# Binding an edge strand and its flanks on a DUF4019 protein

The target, a DUF4019 domain-containing protein from a Myxococcales bacterium, poses a mixed chemical problem. Its site combines greasy side chains, charged groups and an accessible strand backbone, so a binder must cover nonpolar surface without leaving polar atoms unpartnered. Nothing was assayed: all structures and effects on binding come from a model.

Target sequence: MGSPSKLSPWSLCLILACSSCSASPPRHHPADAAAREWLALLDARRYGETWTEGSEQLRLGVSQEGWARALKGVHAESGAFEHRELHAIREMNRVRNLLEPGEFVIVQYESQYQKLPGVETLVLHHEGDAWRVSGYRVEPKMPWD

Starting minibinder, 73 residues: MKLELLKRGDKLYKYLKENSLFPSFEKYRFFLLYYEIQKEIEKIGSAEEALDSISDEDLEAFEKITKKLEKEQ

This is the structural model for those sequences.
Amino acid sequence: MGSPSKLSPWSLCLILACSSCSASPPRHHPADAAAREWLALLDARRYGETWTEGSEQLRLGVSQEGWARALKGVHAESGAFEHRELHAIREMNRVRNLLEPGEFVIVQYESQYQKLPGVETLVLHHEGDAWRVSGYRVEPKMPWD
Amino acid sequence: MKLELLKRGDKLYKYLKENSLFPSFEKYRFFLLYYEIQKEIEKIGSAEEALDSISDEDLEAFEKITKKLEKEQ
Repeated sequence: MGSPSKLSPWSLCLILACSSCSASPPRHHPADAAAREWLALLDARRYGETWTEGSEQLRLGVSQEGWARALKGVHAESGAFEHRELHAIREMNRVRNLLEPGEFVIVQYESQYQKLPGVETLVLHHEGDAWRVSGYRVEPKMPWD
Repeated sequence: MKLELLKRGDKLYKYLKENSLFPSFEKYRFFLLYYEIQKEIEKIGSAEEALDSISDEDLEAFEKITKKLEKEQ
């Protein structure tokens, strides 16, 4: 029993280190982790699931078919995803007042698609115990940036 | 005329950056055309000359998409 030939605590830690398997540098905001899980669906072109896994606000704001069609069209123009780096995380203290601090987080990535560099912006909403994507956009990186 | 179109594009760009939560092909196409115009302005250093160097076809496409998105807002 002294030998770690079975499921050792070290092996379990490696298996359970999903957050450490993230390519993200050390900003400990759960919204970054949630955004990256959602983006994995987007990068795999699972557009319907990106809608299903979105916030209630997203699902009420756009139909699943319309959402998937829009992203498919964008990706036809941008080409394949290549890589992204976390650029910023900003808590959206919408009023800088007391009532809804930290209910939204904006996560931005600098990304590279086959045809151009871009900026991806996600808005995440805290629903229950989870952060869920309420908005997404991608745009070319403008020359003045 | 071309400068007025650019002013409309600038206004729409700011609006979309601040208010758009949902992607669309039209919004993405607007951003691409707007990006190309801004690249030309930066290269030449004059908005008027840059707009004169852009093909009539591309300016017409930009005007059409700008007008469409303005109506949706």

The binder began with a loop between two helices. From the loop, Leu21 hydrogen-bonded backbone to backbone with target Tyr136, while Phe22 and Pro23 lay against target Trp67. Binder Tyr13, Tyr34 and Tyr35 gathered around target Met142. Each trial edited the best binder so far, called the working design.

## Trial 1: K17R + S24L

With K17R + S24L, the binder was predicted to fall far behind the starting design. Binder Lys17, in helix 1, had formed a salt bridge with target Glu139, and loop residue Ser24 had grazed target Ala70 and Val74. The variant had no reliable pose, so neither edit could be singled out.

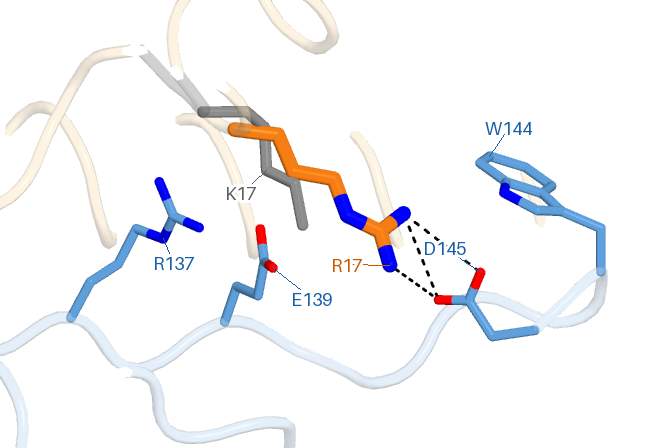
K17R near target Arg137 and Glu139, with the old side chain gray, the new one orange and target residues blue. Here and below, any dashes link polar atoms that lie close in one sampled model; the text goes by what most predictions agree on, which may be fewer bonds.

## Trial 2: Y28F

The Y28F substitution enhanced predicted affinity and was carried forward. In helix 2, Phe28 kept the tyrosine's contacts with target Val74, Glu77 and Val138, while binder Ser20 gained a backbone hydrogen bond to target Arg137. A ring without a hydroxyl is probably cheaper to bury between two valines.

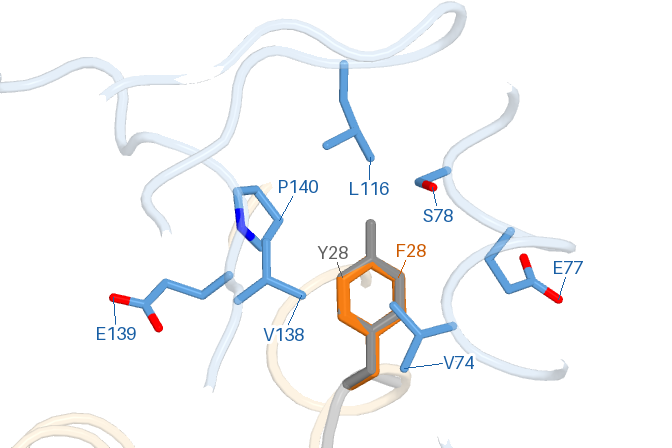
Y28F among target Val74, Glu77 and Val138.

## Trial 3: F28S

As a result of F28S, computed affinity decreased, and Phe28 stayed. Serine still touched target Val74 and Glu77 but no longer reached Val138, suggesting that the position needs nonpolar bulk. Binder Arg29 gained a salt bridge to target Glu77, while binder Lys17 lost its own to Glu139.

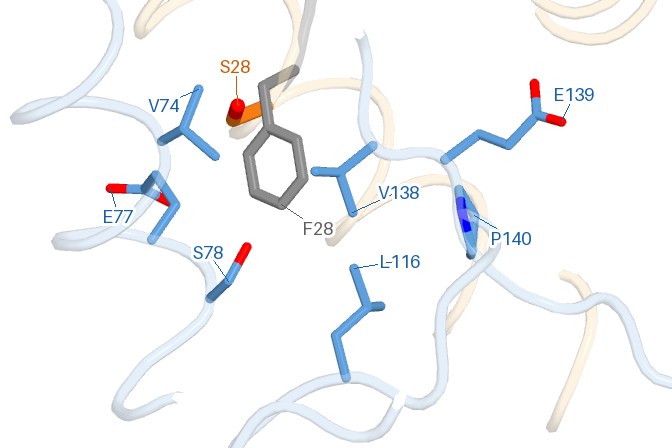
F28S among target Val74, Glu77 and Val138.

## Trial 4: Y13F + L16D

Against Y13F + L16D, the working design remained by far the better predicted binder. In helix 1, Tyr13 had rested on target Met142 and Trp144, and Leu16 had brushed target Arg137. No credible pose emerged to separate the loss of a hydroxyl from the arrival of a charge.

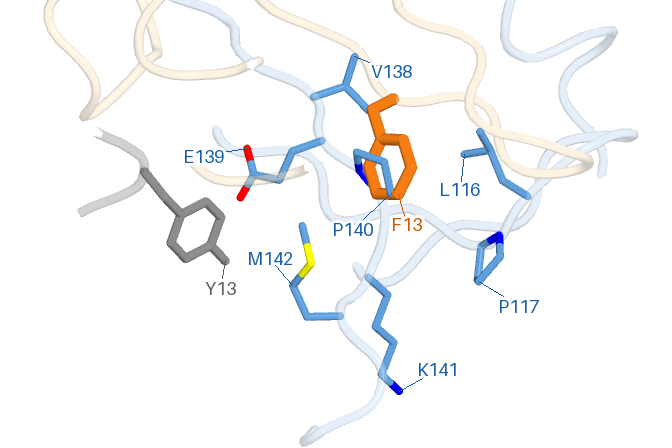
Y13F, with the variant laid onto the earlier pose, near target Pro140 and Met142.

## Trial 5: L33K

The L33K substitution raised modelled affinity and joined the working design. Neither side chain at this helix 2 position touched the target consistently, so contacts did not explain the gain. Lysine may simply suit a solvent-facing position better.

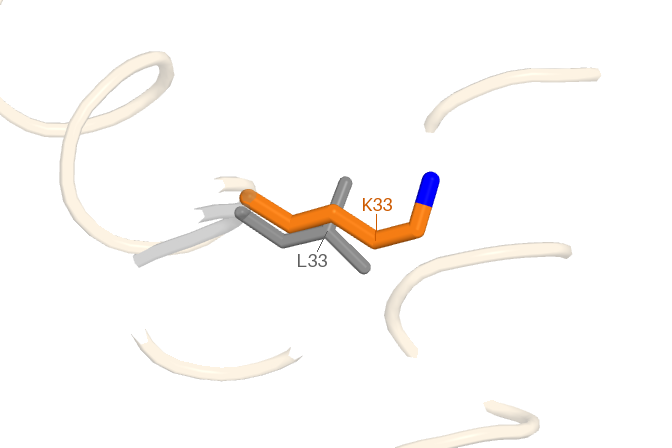
L33K, with no target residue close enough to be drawn.

## Trial 6: K17R + Y35L

After K17R + Y35L, predicted affinity roughly held, and the edits were not kept. Arg17 preserved the salt bridge to target Glu139, added one to Asp145 and hydrogen-bonded to the backbone of target Leu7. In helix 2, Leu35 retained target Pro140 and Met142 but traded Lys141 for Pro143. Extra polar contacts thus brought no net gain, although the edits could have offset each other.

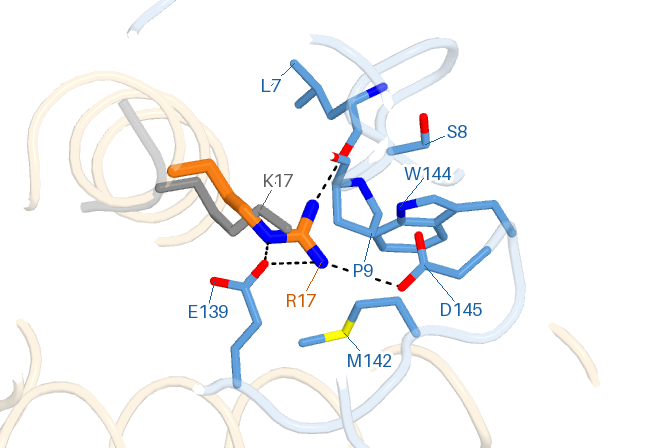
K17R near target Leu7, Glu139 and Asp145.

## Trial 7: E18Q + P23V

With E18Q + P23V, the binder was predicted to outperform the working design, and both edits were adopted. At the end of helix 1, Glu18 had lacked a steady partner, whereas Gln18 made a backbone hydrogen bond to target Arg96. Val23 kept proline's contacts with target Trp67 and Leu71, lost Ala70, and paired with the backbone of target Tyr136. Unlike proline, valine has a backbone NH to donate, a plausible source of the gain, though this trial could not apportion credit.

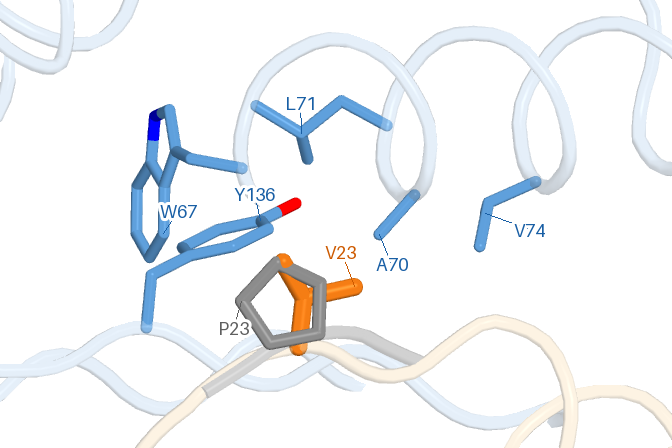
P23V beside target Trp67, Leu71 and Tyr136.

## Trial 8: Q18D + F28R

The Q18D + F28R pair sharply reduced predicted affinity and was dropped. Binder Gln18 had bonded to target Arg96, and Phe28 had covered target Val74 and Val138. Placing a charged guanidinium between valines could be costly even with target Glu77 nearby, but there was no dependable pose to confirm this.

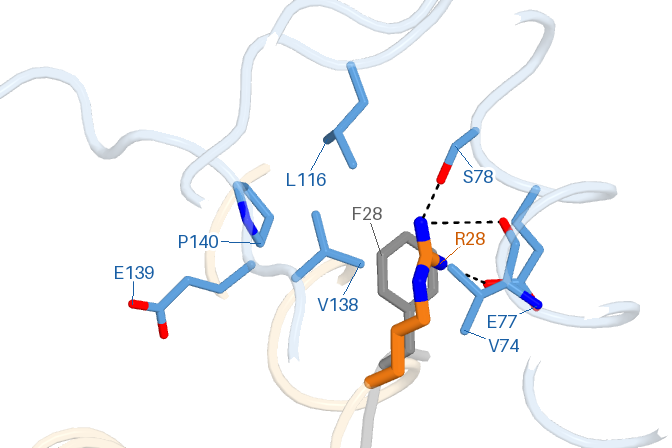
F28R near target Val74, Glu77 and Val138.

## Trial 9: L21Y

As a result of L21Y, modelled affinity fell, and Leu21 was retained. By now this leucine nestled against target Leu98 and Leu99. Tyrosine kept the backbone bond to target Tyr136 but lay on Val95, Thr121 and Val123 instead, and binder Phe22 lost target Trp67. The ring apparently could not occupy leucine's place.

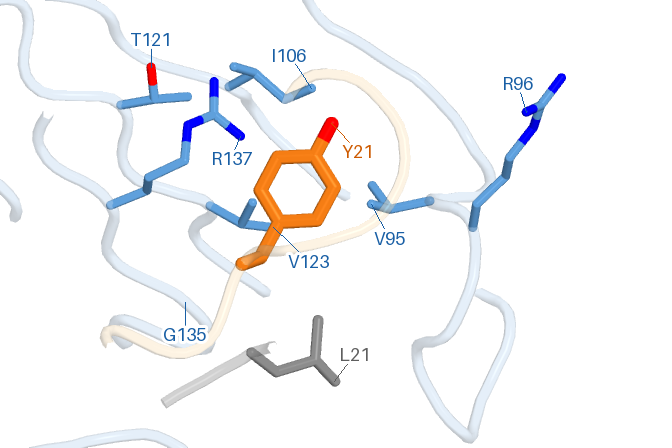
L21Y near target Val95, Thr121 and Val123.

## Trial 10: L21Y + V23F

Against L21Y + V23F, the working design was predicted to bind far better. Tyr21 again left target Leu98 and Leu99. Phe23 kept valine's contacts and spread onto target Ala70 and Val74, but binder Phe22 lost target Leu58 and Trp67. The drop exceeded that of L21Y alone, suggesting that the added ring crowded the loop.

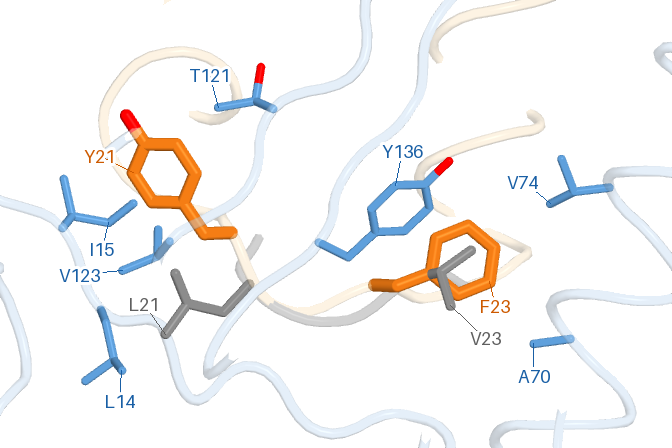
L21Y + V23F near target Val74, Val123 and Tyr136.

## Trial 11: S24F

The S24F substitution greatly reduced computed affinity and was rejected. Binder Ser24 had only skimmed target Ala70, and the variant could not be placed with confidence. Together with the leucine in trial 1, this suggested little room here, or a need for serine in shaping the start of helix 2.

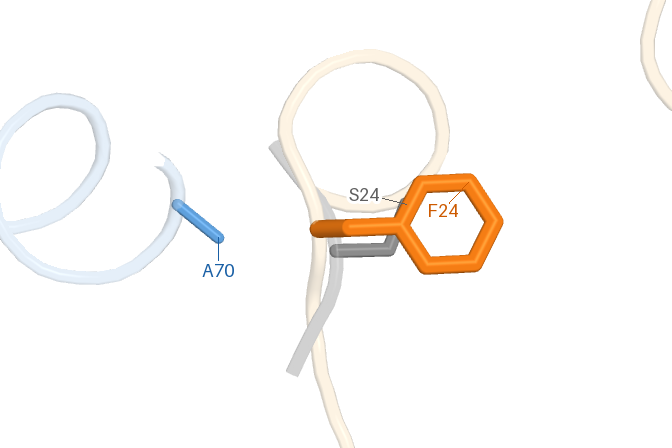
S24F, with the variant laid onto the earlier pose, beside target Ala70.

## Trial 12: Q18D

With Q18D, predicted affinity was essentially unchanged, and Gln18 stayed. Aspartate lost the hydrogen bond to target Arg96, only grazing it and target Leu14. That bond therefore seemed dispensable, pointing to P23V as the likelier benefit in trial 7 and F28R as the likelier liability in trial 8.

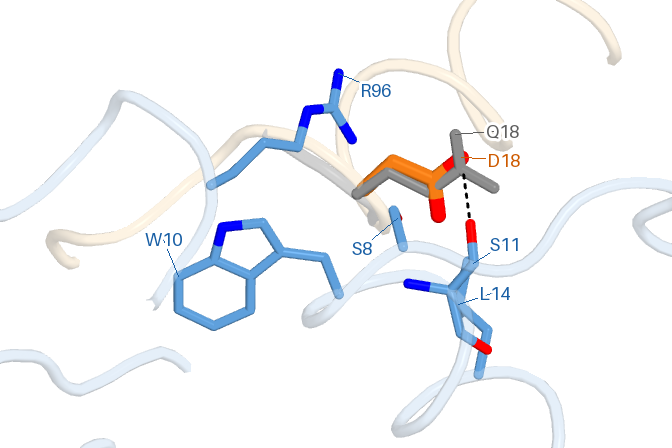
Q18D, with the old binder laid onto the new pose, near target Leu14 and Arg96.

## Trial 13: L16V

The L16V variant was predicted to roughly match the working design and was not adopted. Binder Leu16 had made only glancing contact with target Arg137, and valine made no steady contact. Shortening this side chain probably sacrificed little.

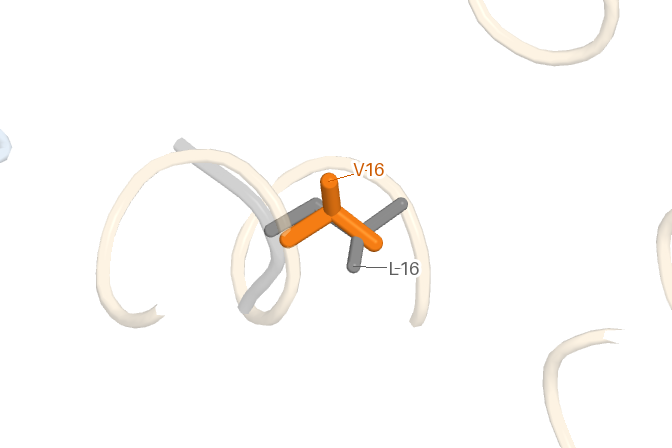
L16V, with no target residue close enough to be drawn.

## Trial 14: K17L + S20G

The K17L + S20G pair lowered predicted affinity and was set aside. Both binder positions kept their backbone hydrogen bonds to target Arg137, but Leu17 gave up the salt bridge to target Glu139 and leaned on target Leu7. The missing charge, a floppier loop with glycine, or both could have been responsible.

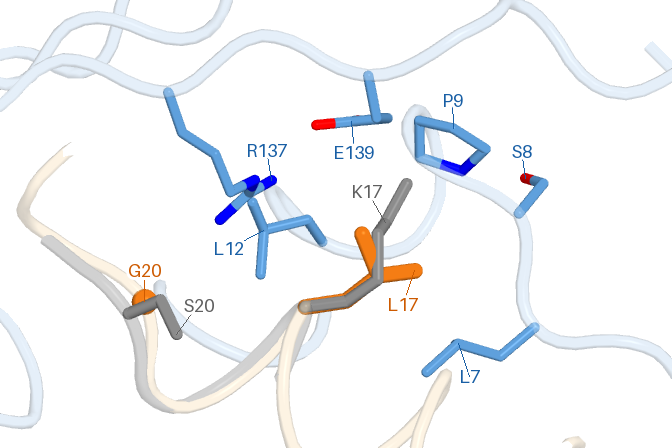
K17L + S20G, with the old binder laid onto the new pose, near target Leu7, Arg137 and Glu139.

## Trial 15: Q18S + N19K

As a result of Q18S + N19K, computed affinity dropped steeply, and both edits were discarded. Binder Gln18 had bonded to target Arg96, and Asn19 had lightly touched Arg96 and Leu98; neither replacement held a steady contact. Binder Phe22 also lost target Leu58 and Gly61. Lysine might have been repelled by Arg96, but it was not tested alone.

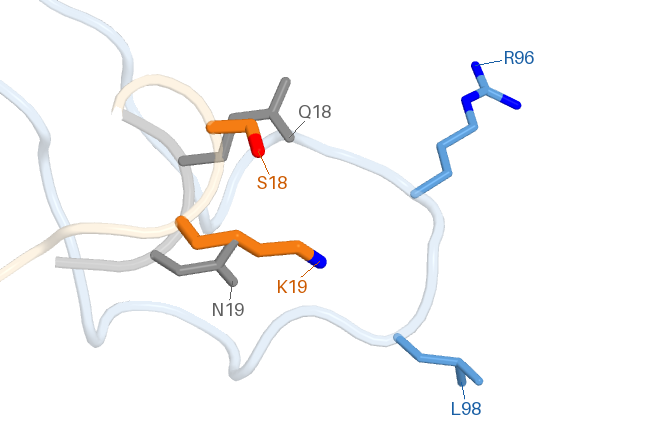
Q18S + N19K near target Arg96 and Leu98.

## Trial 16: K17R + Y34F

Against K17R + Y34F, the working design kept a large predicted advantage. Arg17 retained the salt bridge to target Glu139 but brought its charge close to target Arg137. In helix 2, Phe34 covered target Met142 and Trp144 just as tyrosine had. Repulsion or the missing hydroxyl may have mattered, but such modest contact changes did not account for the size of the loss.

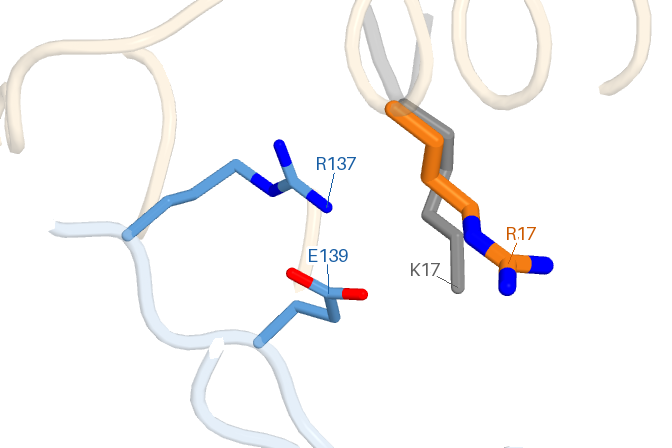
K17R near target Arg137 and Glu139.

## Trial 17: L21F

The L21F substitution weakened predicted binding, so Leu21 remained. Like tyrosine, phenylalanine kept the backbone bond to target Tyr136 but moved from Leu98 and Leu99 to Thr121 and Val123, and binder Phe22 again lost target Trp67. This implicated the ring itself rather than the tyrosine hydroxyl.

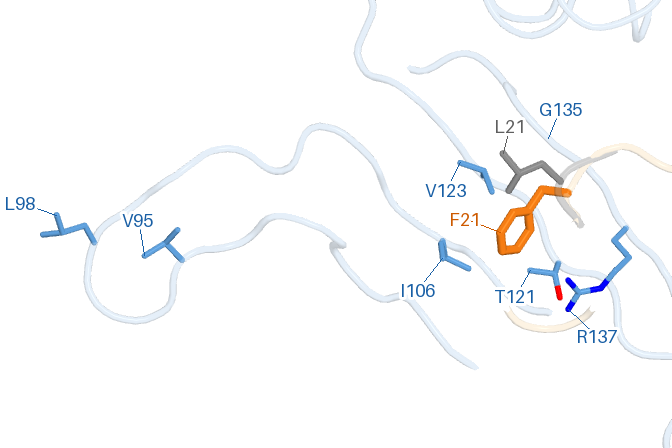
L21F near target Leu98, Thr121 and Val123.

## What the target wants

The best design came from trial 7 and carried E18Q + P23V + Y28F + L33K. It was predicted to bind far better than the start, with a confidently modelled interface.

Final sequence: MKLELLKRGDKLYKYLKQNSLFVSFEKFRFFLKYYEIQKEIEKIGSAEEALDSISDEDLEAFEKITKKLEKEQ

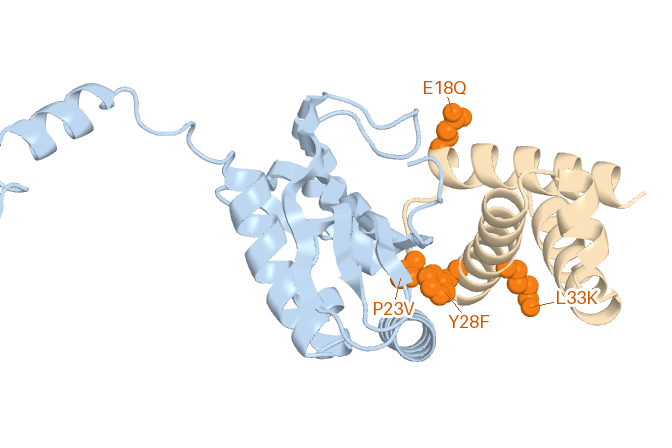
The final complex, with the target pale blue, the binder pale orange and side chains that differ from the start as orange spheres.

The predictions favored a binder loop that pairs with the backbone of target Tyr136 through positions 21 and 23. Leucine suited 21, against target Leu98 and Leu99, and valine suited 23, against Trp67 and Leu71, with binder Phe22 between them also reaching Trp67. Position 28 did best with phenylalanine across target Val74 and Val138, and position 33, away from the interface, with lysine. Binder Lys17 paired with target Glu139, while binder Tyr13, Tyr34 and Tyr35 covered target Met142, although their individual needs were never isolated.

The predictions argued against rings at binder position 21, bulk at 24 and serine at 28. Less directly, they disfavored a ring at 23, arginine at 28 and loss of the positive charge at 17. Above all, they favored preserving the loop's fit, since several weaker variants gained contacts elsewhere while loosening binder Phe22.